# Refining a nanobody against the PilZ domain of YcgR 1

The target is the PilZ domain of flagellar brake protein YcgR 1 from Dechloromonas aromatica.

Target sequence: QRREFFRLESSSAHPILCRIAMEAPEGTLKTFEWNVADISGGGLSLNAPTSLINDCQRDALFKNSRLDIPGEGVLLVNLRVRKTSEFSAENGQHYLRVGCEFVELPGSRLAMIERYIA

Starting nanobody, numbered sequentially along the chain: EVQLVESGGRLVRTGGSLRLSCAASGDISRIRALGWFRQAPGKEREVVAEIFVSSGRTWHADFVKGRFTISRDNAKNTVYLQMNSLKPEDTAVYYCAAEVRLSENESEYHWGQGTQVTVSS

Co-folded model of the target and the binder:
Amino acid sequence: QRREFFRLESSSAHPILCRIAMEAPEGTLKTFEWNVADISGGGLSLNAPTSLINDCQRDALFKNSRLDIPGEGVLLVNLRVRKTSEFSAENGQHYLRVGCEFVELPGSRLAMIERYIA
Amino acid sequence: EVQLVESGGRLVRTGGSLRLSCAASGDISRIRALGWFRQAPGKEREVVAEIFVSSGRTWHADFVKGRFTISRDNAKNTVYLQMNSLKPEDTAVYYCAAEVRLSENESEYHWGQGTQVTVSS
């Protein structure tokens, strides 16, 4: 993934948000709404709380995540974690930067994402 | 607590139509999204459609797009699933689902008891 070819789309006016679904050990389905730091045709990265580092390890699979792209609507995507690193914001808060690839993304959804990035 | 009551599931023929409804009650102020999931025998539960309460935005799974439409009656806190052009593979128990806020960024799904939809050839 080449970062210098992709737009960074996180803003308070038109944020890109992704709702991550995780099945808890007891079978309960939980969702987490995280900001998308950057996005490409191959994947995206997320800002996640450091408390969830164990849930965001390499190869973790976030099935049926909801990617809310401004102007395009909500897309259902499957995400596989490729890299997680700690990120420090200017205000001193620590976040995880969770780099993900899209898994088996249909061409129609890929086209929507690529159109938005262009 | 949130209570969800589904209705409308029944036996229909291939090509037929059916409308499911779900009334939400209780602590409805915490609901972020209402929607429908389904589970056929031997298969994983899968999301069919959702509507987001604050924005009114909707989305539909690809396997039902163009055939099913989710809608909501805000005055009655009721969500509907209009199901057209039904196929035998749509046979499943359909669950109303509410995404209920636990904190600013965390939610949990609550489910109704389900309503059976059976599509005969």
């Amino acid at each position: 993934q080449r970062r210098e070819f992709f737009r960074l789309e996180s803003s308070s006016a038109h944020p890109i948000l992704c709702r991550i679904a995780m099945e808890a050990p007891e079978g309960t389905l939980k969702t987490f709404e995280w900001n998308v730091a950057d996005i490409s045709g191959g994947g995206l990265s997320l800002n996640a709380p450091t408390s969830l580092i164990n849930d965001c390890q390499r190869d973790a699979l976030f099935k049926n995540s909801r990617l809310d792209i401004p102007g395009e609507g909500v897309l259902l995507v499957n995400l596989r974690v490729r890299k997680t690193s700690e990120f420090s914001a200017e205000n001193g808060q620590h976040y995880l930067r969770v780099g993900c690839e899209f898994v088996e993304l249909p061409g129609s959804r890929l086209a929507m994402i690529e159109r938005y990035i262009a | 607590e949130v209570q969800l009551v589904e209705s409308g599931g029944r036996l229909v023929r291939t090509g037929g139509s059916l409308r499911l409804s779900c009334a939400a009650s209780g602590d409805i102020s915490r609901i972020r999204a209402l929607g429908w999931f389904r589970q056929a025998p031997g298969k994983e539960r899968e999301v069919v459609a959702e509507i987001f309460v604050s924005s009114g935005r909707t989305w539909h799974a690809d396997f039902v797009k163009g055939r099913f439409t989710i809608s909501r009656d805000n005055a009655k806190n009721t969500v509907y699933l209009q199901m057209n052009s039904l196929k035998p593979e749509d046979t499943a128990v359909y669950y109303c689902a509410a995404e209920v806020r636990l904190s600013e960024n965390e939610s949990e799904y609550h489910w109704g008891q389900g309503t059976q939809v059976t599509v005969s050839s």

The structures and binding effects described here, however plausible, are computed rather than measured.

## CDR2 and the CDR3 strand

The first design carries E50D/W59E. The binder's Glu50 forms a salt bridge with target Arg66, and its Trp59 lies against target Val74 and Leu76. The pair is predicted to be neutral, so the starting sequence stays. Asp50 keeps the salt bridge, while Glu59 touches target Val74 and hydrogen-bonds to the Leu75 backbone, perhaps offsetting the loss of the ring.

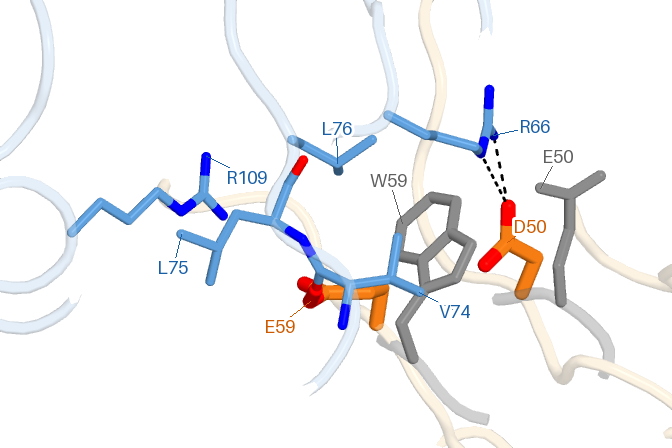
W59E/E50D, with old side chains in gray, new ones in orange, and target Arg66, Val74, Leu75 and Leu76 in blue. In every panel, a dashed line is a polar contact in that particular model; the text goes by what most predictions agree on, which may be fewer bonds.

W59Y/E106F replaces the same tryptophan along with binder Glu106, which pairs with target Lys30 and touches Phe32. Predicted affinity rises, making this the best design so far. Tyr59 keeps the contact with target Leu76, and Phe106 rests on both Lys30 and Phe32. A ring may suit this lysine stem and aromatic face better than a charge does, though neither mutation is tested alone.

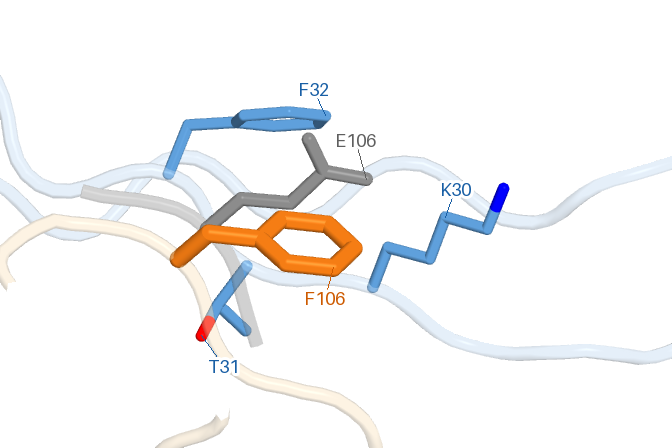
E106F beside target Lys30, Thr31 and Phe32.

Y59W/F106V changes both new residues, Tyr59 on target Leu76 and Phe106 on target Lys30 and Phe32. The design probably scores below the best design so far and is set aside. Trp59 adds contacts with target Leu75 and the Val74 backbone, but Val106 reaches only Phe32. Reduced packing may be the cost, if there is one.

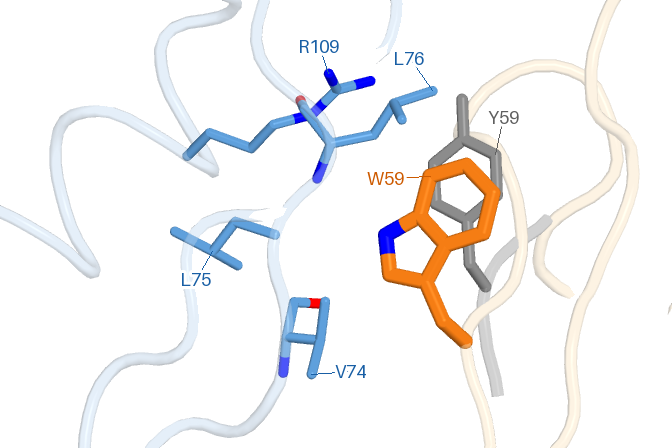
Y59W beside target Val74, Leu75 and Leu76.

R57N/S107L/Y109Q spans two binder loops. Arg57 rests on target Gly73, and Ser107 and Tyr109 pair backbone to backbone with target Thr31 and Leu29, respectively. The tyrosine also covers both residues and hydrogen-bonds to target Arg66. Predicted affinity falls sharply, and the mutations are dropped. No reliable binding pose emerges, so loss of the ring at 109 is only one possible cause.

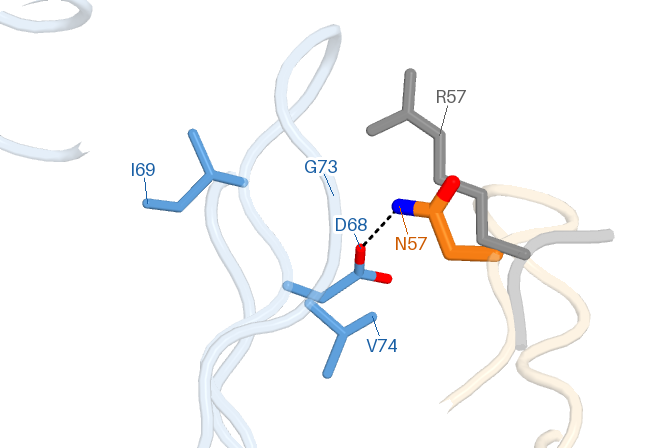
R57N near target Asp68, Gly73 and Val74, with the old binder laid onto the new pose.

R57S alone shortens the arginine that rests on target Gly73. It scores far above the best design so far and takes its place. Ser57 only grazes target Gly73 and Val74, so added packing does not explain the gain. Removing a long, flexible cation may ease the approach to a site that already bears several arginines.

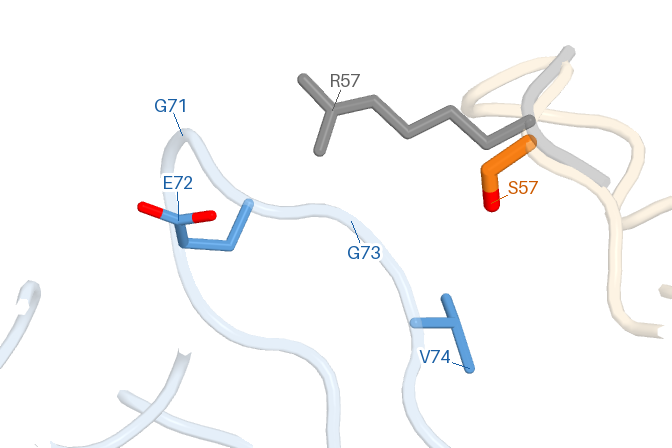
R57S beside target Glu72, Gly73 and Val74.

S107G removes the side chain of binder Ser107, whose backbone pairs with target Thr31. The mutation is predicted to be strongly deleterious and is not kept. The pairing survives, but binder Arg32 and Glu99 lose their packing against target Arg19, and binder Phe37 leaves target Leu29. In this sequence, glycine may loosen CDR3 enough to disturb its surroundings.

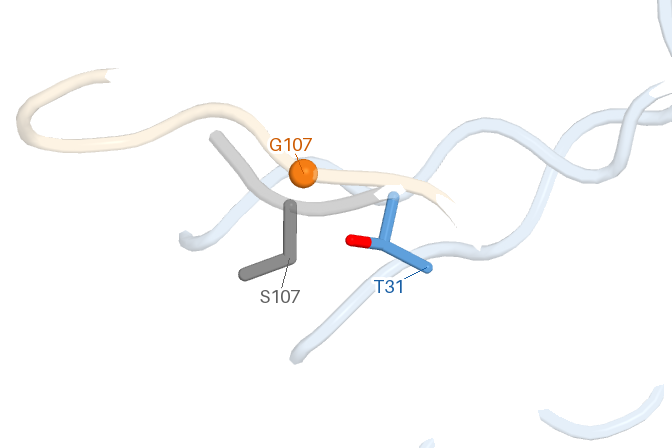
S107G opposite target Thr31.

S57Q/Y109I replaces Ser57, lightly touching target Gly73 and Val74, and Tyr109, which engages target Leu29, Thr31 and Arg66. The design scores far below the best design so far and is discarded. It cannot be placed on the target with confidence. A longer side chain at 57, the missing ring at 109, or both could be responsible.

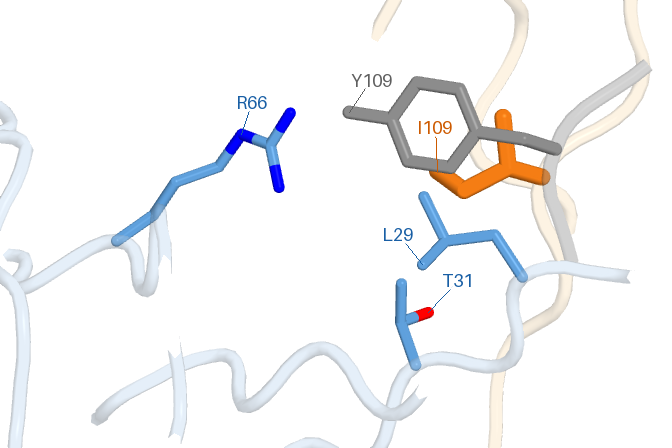
Y109I near target Leu29, Thr31 and Arg66.

N105R/Y109F alters both ends of the CDR3 strand. Asn105 pairs with the backbone of target Glu33, while Tyr109 covers target Leu29 and Thr31 and hydrogen-bonds to Arg66. Predicted affinity rises slightly, and both mutations are carried forward. Arg105 keeps the pairing, lies along target Glu33 and hydrogen-bonds to Asn35. Phe109 now packs against target Arg66, which gains a salt bridge to binder Glu99. The tyrosine hydroxyl appears dispensable, although the gain cannot be assigned to either mutation.

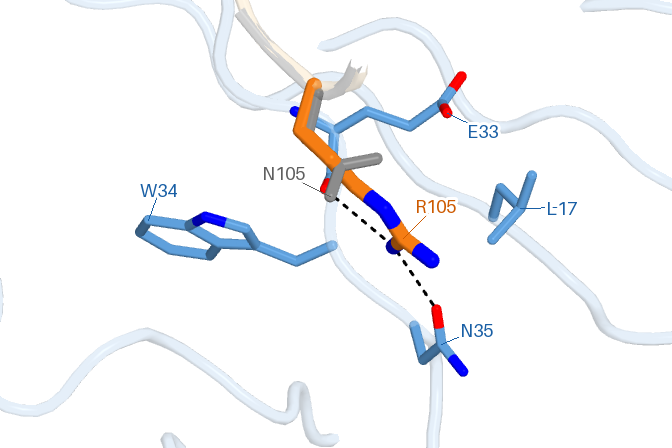
N105R beside target Glu33, Trp34 and Asn35.

## Around the target's Arg19 and the neighboring strand

E99W replaces a binder glutamate that forms salt bridges with target Arg19 and Arg66 and hydrogen-bonds to Thr31. A large fall in predicted affinity follows, so Glu99 stays. The mutant has no dependable pose. Tryptophan probably leaves the arginines short of a countercharge while crowding a polar site.

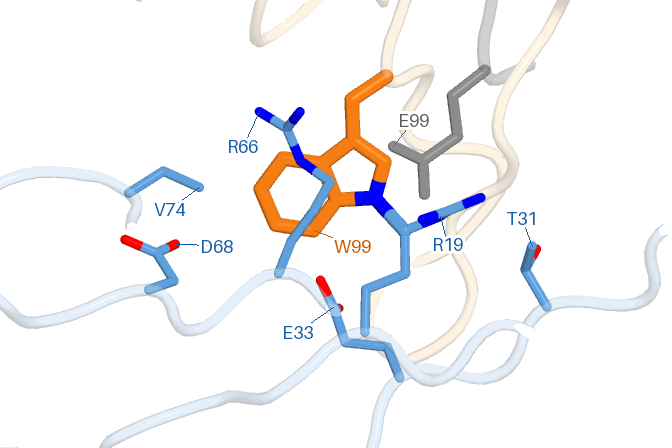
E99W near target Arg19, Thr31 and Arg66.

R32L/Y59W/E104P involves all three binder loops. Arg32 forms a salt bridge with target Glu33 but presses against the like-charged Arg19. Tyr59 contacts target Leu76, and Glu104 skims target Glu33. The combination is predicted to be beneficial and becomes the best design so far. Leu32 still packs against target Arg19, and binder Arg101 takes over the bridge to Glu33. Trp59 spreads across target Leu75, Leu76 and Arg109, while Pro104 remains peripheral. Relief of repulsion, broader packing and a stiffer loop are all plausible, but cannot be separated.

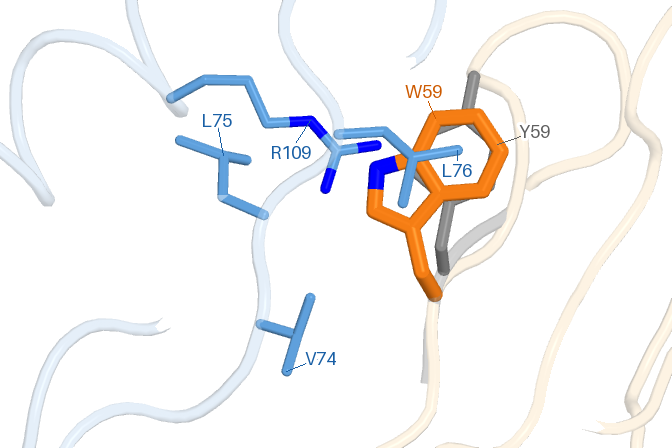
Y59W beside target Leu75, Leu76 and Arg109.

In I28T/F106V/S107G, the outgoing Ile28 has no lasting target contact, Phe106 covers target Lys30 and Phe32, and Ser107 pairs with target Thr31. Predicted affinity is essentially unchanged, and the mutations are not adopted. Thr28 likewise makes no steady contact, Val106 touches only Phe32, and Gly107 keeps the pairing. The contacts do not explain why S107G, so costly earlier, is tolerated here, and its effect may depend on the surrounding sequence.

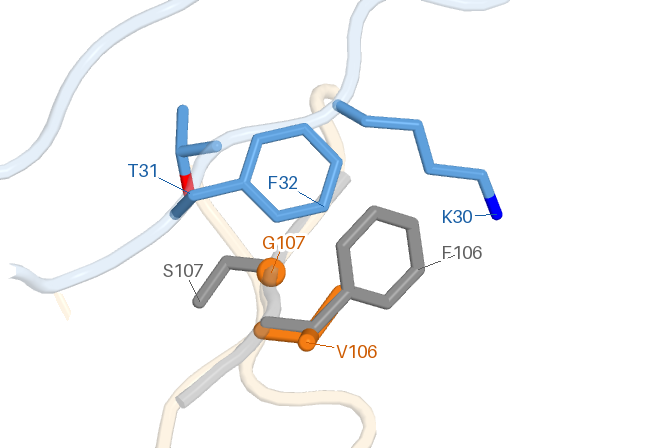
F106V/S107G along target Lys30, Thr31 and Phe32.

R105Y/F109N exchanges Arg105, bonded to target Glu33 and Asn35, and Phe109, seated on target Leu29 and Arg66. This pair is predicted to be highly deleterious and is rejected. Its pose is too uncertain to interpret. Every design lacking a ring at 109 has fared poorly, which suggests that the ring matters, though each also carries other mutations.

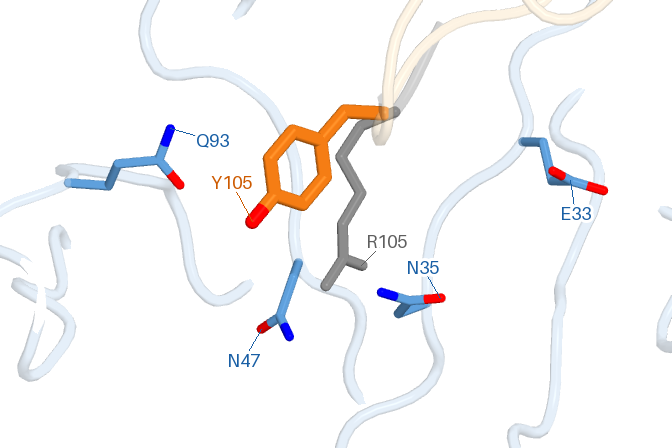
R105Y near target Glu33 and Asn35, with the old binder superimposed on the new pose.

F106Y adds a hydroxyl to the ring lying on target Lys30 and Phe32. The design scores level with the best design so far, and Phe106 stays. Tyr106 covers the same residues, so the hydroxyl seems to add little.

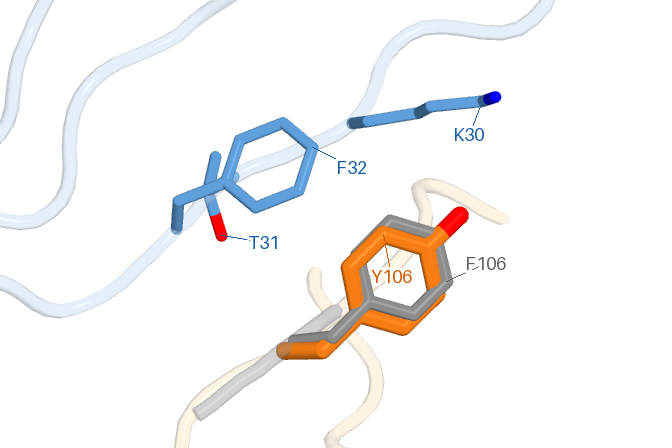
F106Y beside target Lys30 and Phe32.

L32K/R105L replaces Leu32, which leans on target Arg19, and Arg105, which engages target Glu33 and Asn35. Predicted affinity falls steeply, and neither mutation is kept. No trustworthy pose is available to show why. Lysine may restore the repulsion with Arg19, and leucine cannot supply the side-chain hydrogen bonds of arginine.

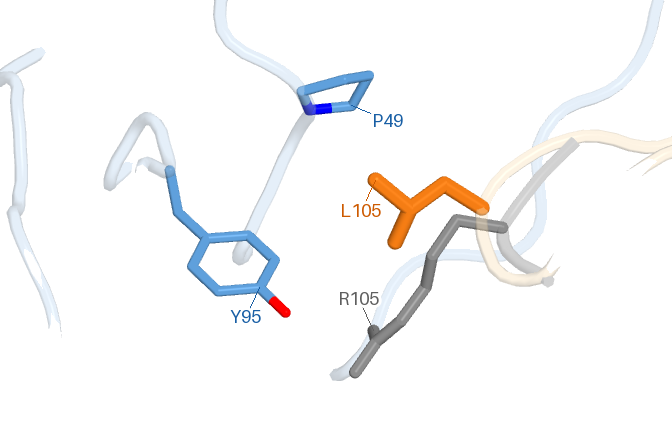
R105L near target Pro49 and Tyr95, with the old binder overlaid on the new pose.

E108D shortens the binder glutamate resting on target Thr28. The change is predicted to be neutral, and Glu108 remains. Asp108 only brushes target Thr28, Leu29 and Lys30, implying that the original packing contributes little.

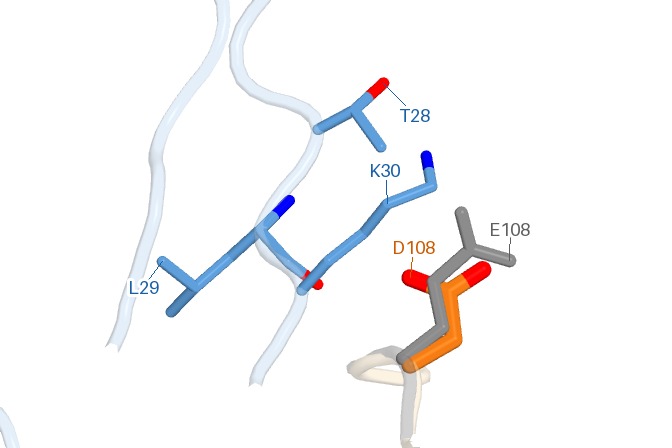
E108D beside target Thr28, Leu29 and Lys30.

## The hydrophobic patch and the flanking loops

F52L removes the CDR2 ring that spans target Arg66, Val74 and Leu76. The design scores far below the best design so far, so Phe52 stays. Leu52 reaches only Val74, and the binder's framework loses contacts with target Glu23, Gly27 and Leu29. Leucine is hydrophobic but apparently too small to cover this patch.

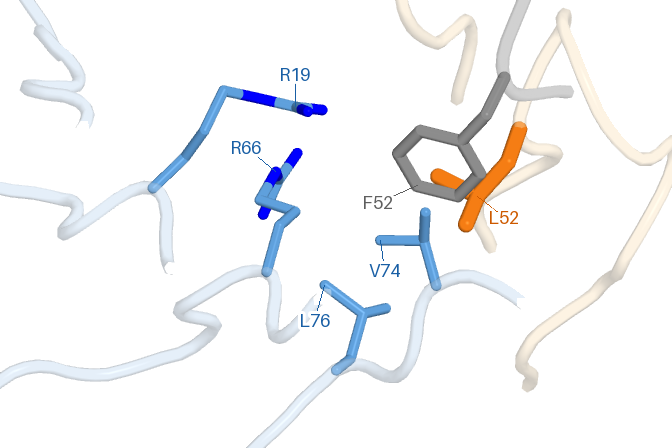
F52L near target Arg66, Val74 and Leu76.

F52L/F106Q/S107Y removes that ring again and also replaces Phe106, on target Lys30 and Phe32, and Ser107, paired with target Thr31. Predicted affinity falls slightly, and the design is set aside. Leu52 makes no steady contact and Gln106 touches only Phe32. However, Tyr107 reaches target Arg19, and binder Trp59 gains contacts with target Arg66 and Val74. These additions may partly make up for the missing Phe52.

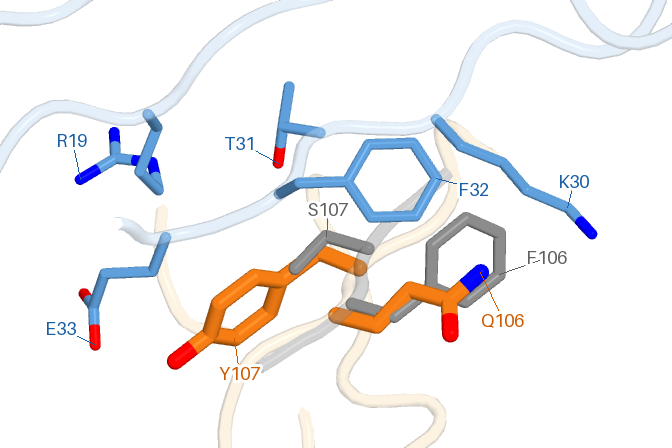
F106Q/S107Y near target Arg19, Thr31 and Phe32.

R105Y/F106G changes adjacent binder residues, Arg105 at target Glu33 and Asn35 and Phe106 at target Lys30 and Phe32. The mutations are predicted to be strongly deleterious and are dropped. Tyr105 retains only the backbone pairing with Glu33, and Gly106 scarcely meets target Thr31. Backbone pairing here probably needs side-chain support, although the share of each mutation is unknown.

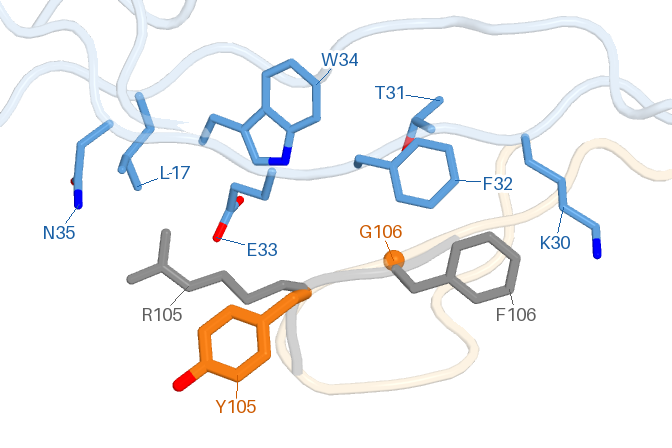
R105Y/F106G along target Lys30, Phe32, Glu33 and Asn35.

L32D/E108L replaces Leu32, against target Arg19, and Glu108, against target Thr28. The design scores far below the best design so far and is not retained. Asp32 forms a salt bridge with Arg19 and Leu108 shifts to target Lys30, but binder Val47 and Phe52 both lose target Leu76. The new ion pair may not repay the cost of desolvating a charge and disturbing hydrophobic packing.

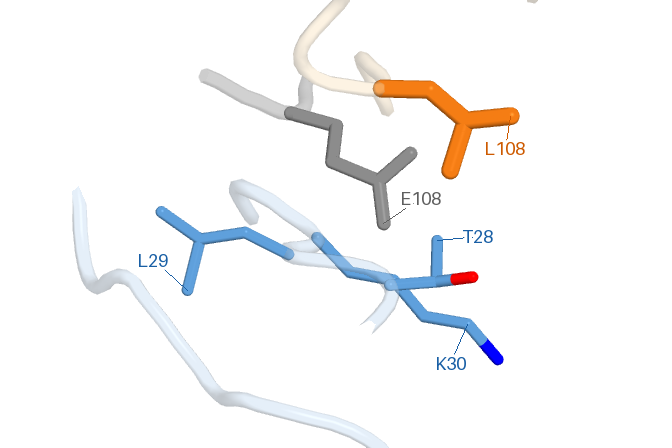
E108L beside target Thr28, Leu29 and Lys30.

## The whole interface

The best design overall carries R32L/R57S/E104P/N105R/E106F/Y109F, with position 59 back at its starting tryptophan. It scores far above the starting nanobody, and its interface is predicted with confidence.

Final sequence: EVQLVESGGRLVRTGGSLRLSCAASGDISRILALGWFRQAPGKEREVVAEIFVSSGSTWHADFVKGRFTISRDNAKNTVYLQMNSLKPEDTAVYYCAAEVRLSPRFSEFHWGQGTQVTVSS

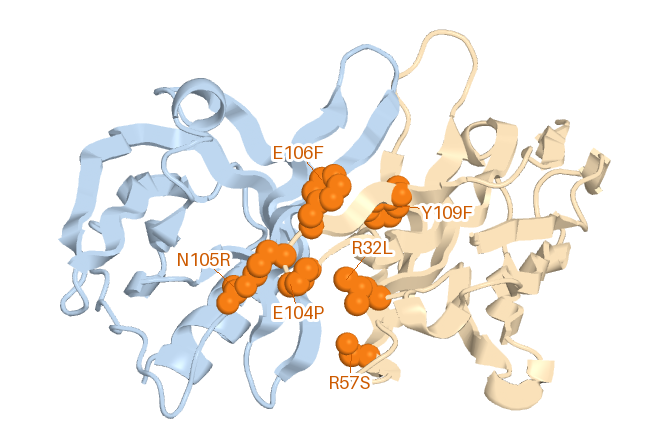
The final complex, with the target in pale blue, the binder in pale orange and side chains that differ from the start as orange spheres.

The predictions favor a CDR3 whose backbone at 105, 107 and 109 pairs with target Glu33, Thr31 and Leu29. Its preferred side chains are arginine at 105 and phenylalanine or tyrosine at 106 and 109, although valine at 106 is tolerated in one combination. Binder Glu99 supplies the countercharge for target Arg19 and Arg66, and Phe52 covers the target patch around Val74 and Leu76. A small serine is favored at binder position 57, and an uncharged leucine appears to suit 32. Position 59 is more permissive, and 108 accepts either acidic residue.

The predictions argue against a bulky neutral residue at 99, a smaller side chain at 52 and arginine at 57. Designs that lose the ring at 109, put tyrosine or leucine at 105, or return a charge to 32 also score poorly, though that evidence comes from combined mutations. Glycine within the paired strand is a risk whose predicted cost depends on the rest of the binder.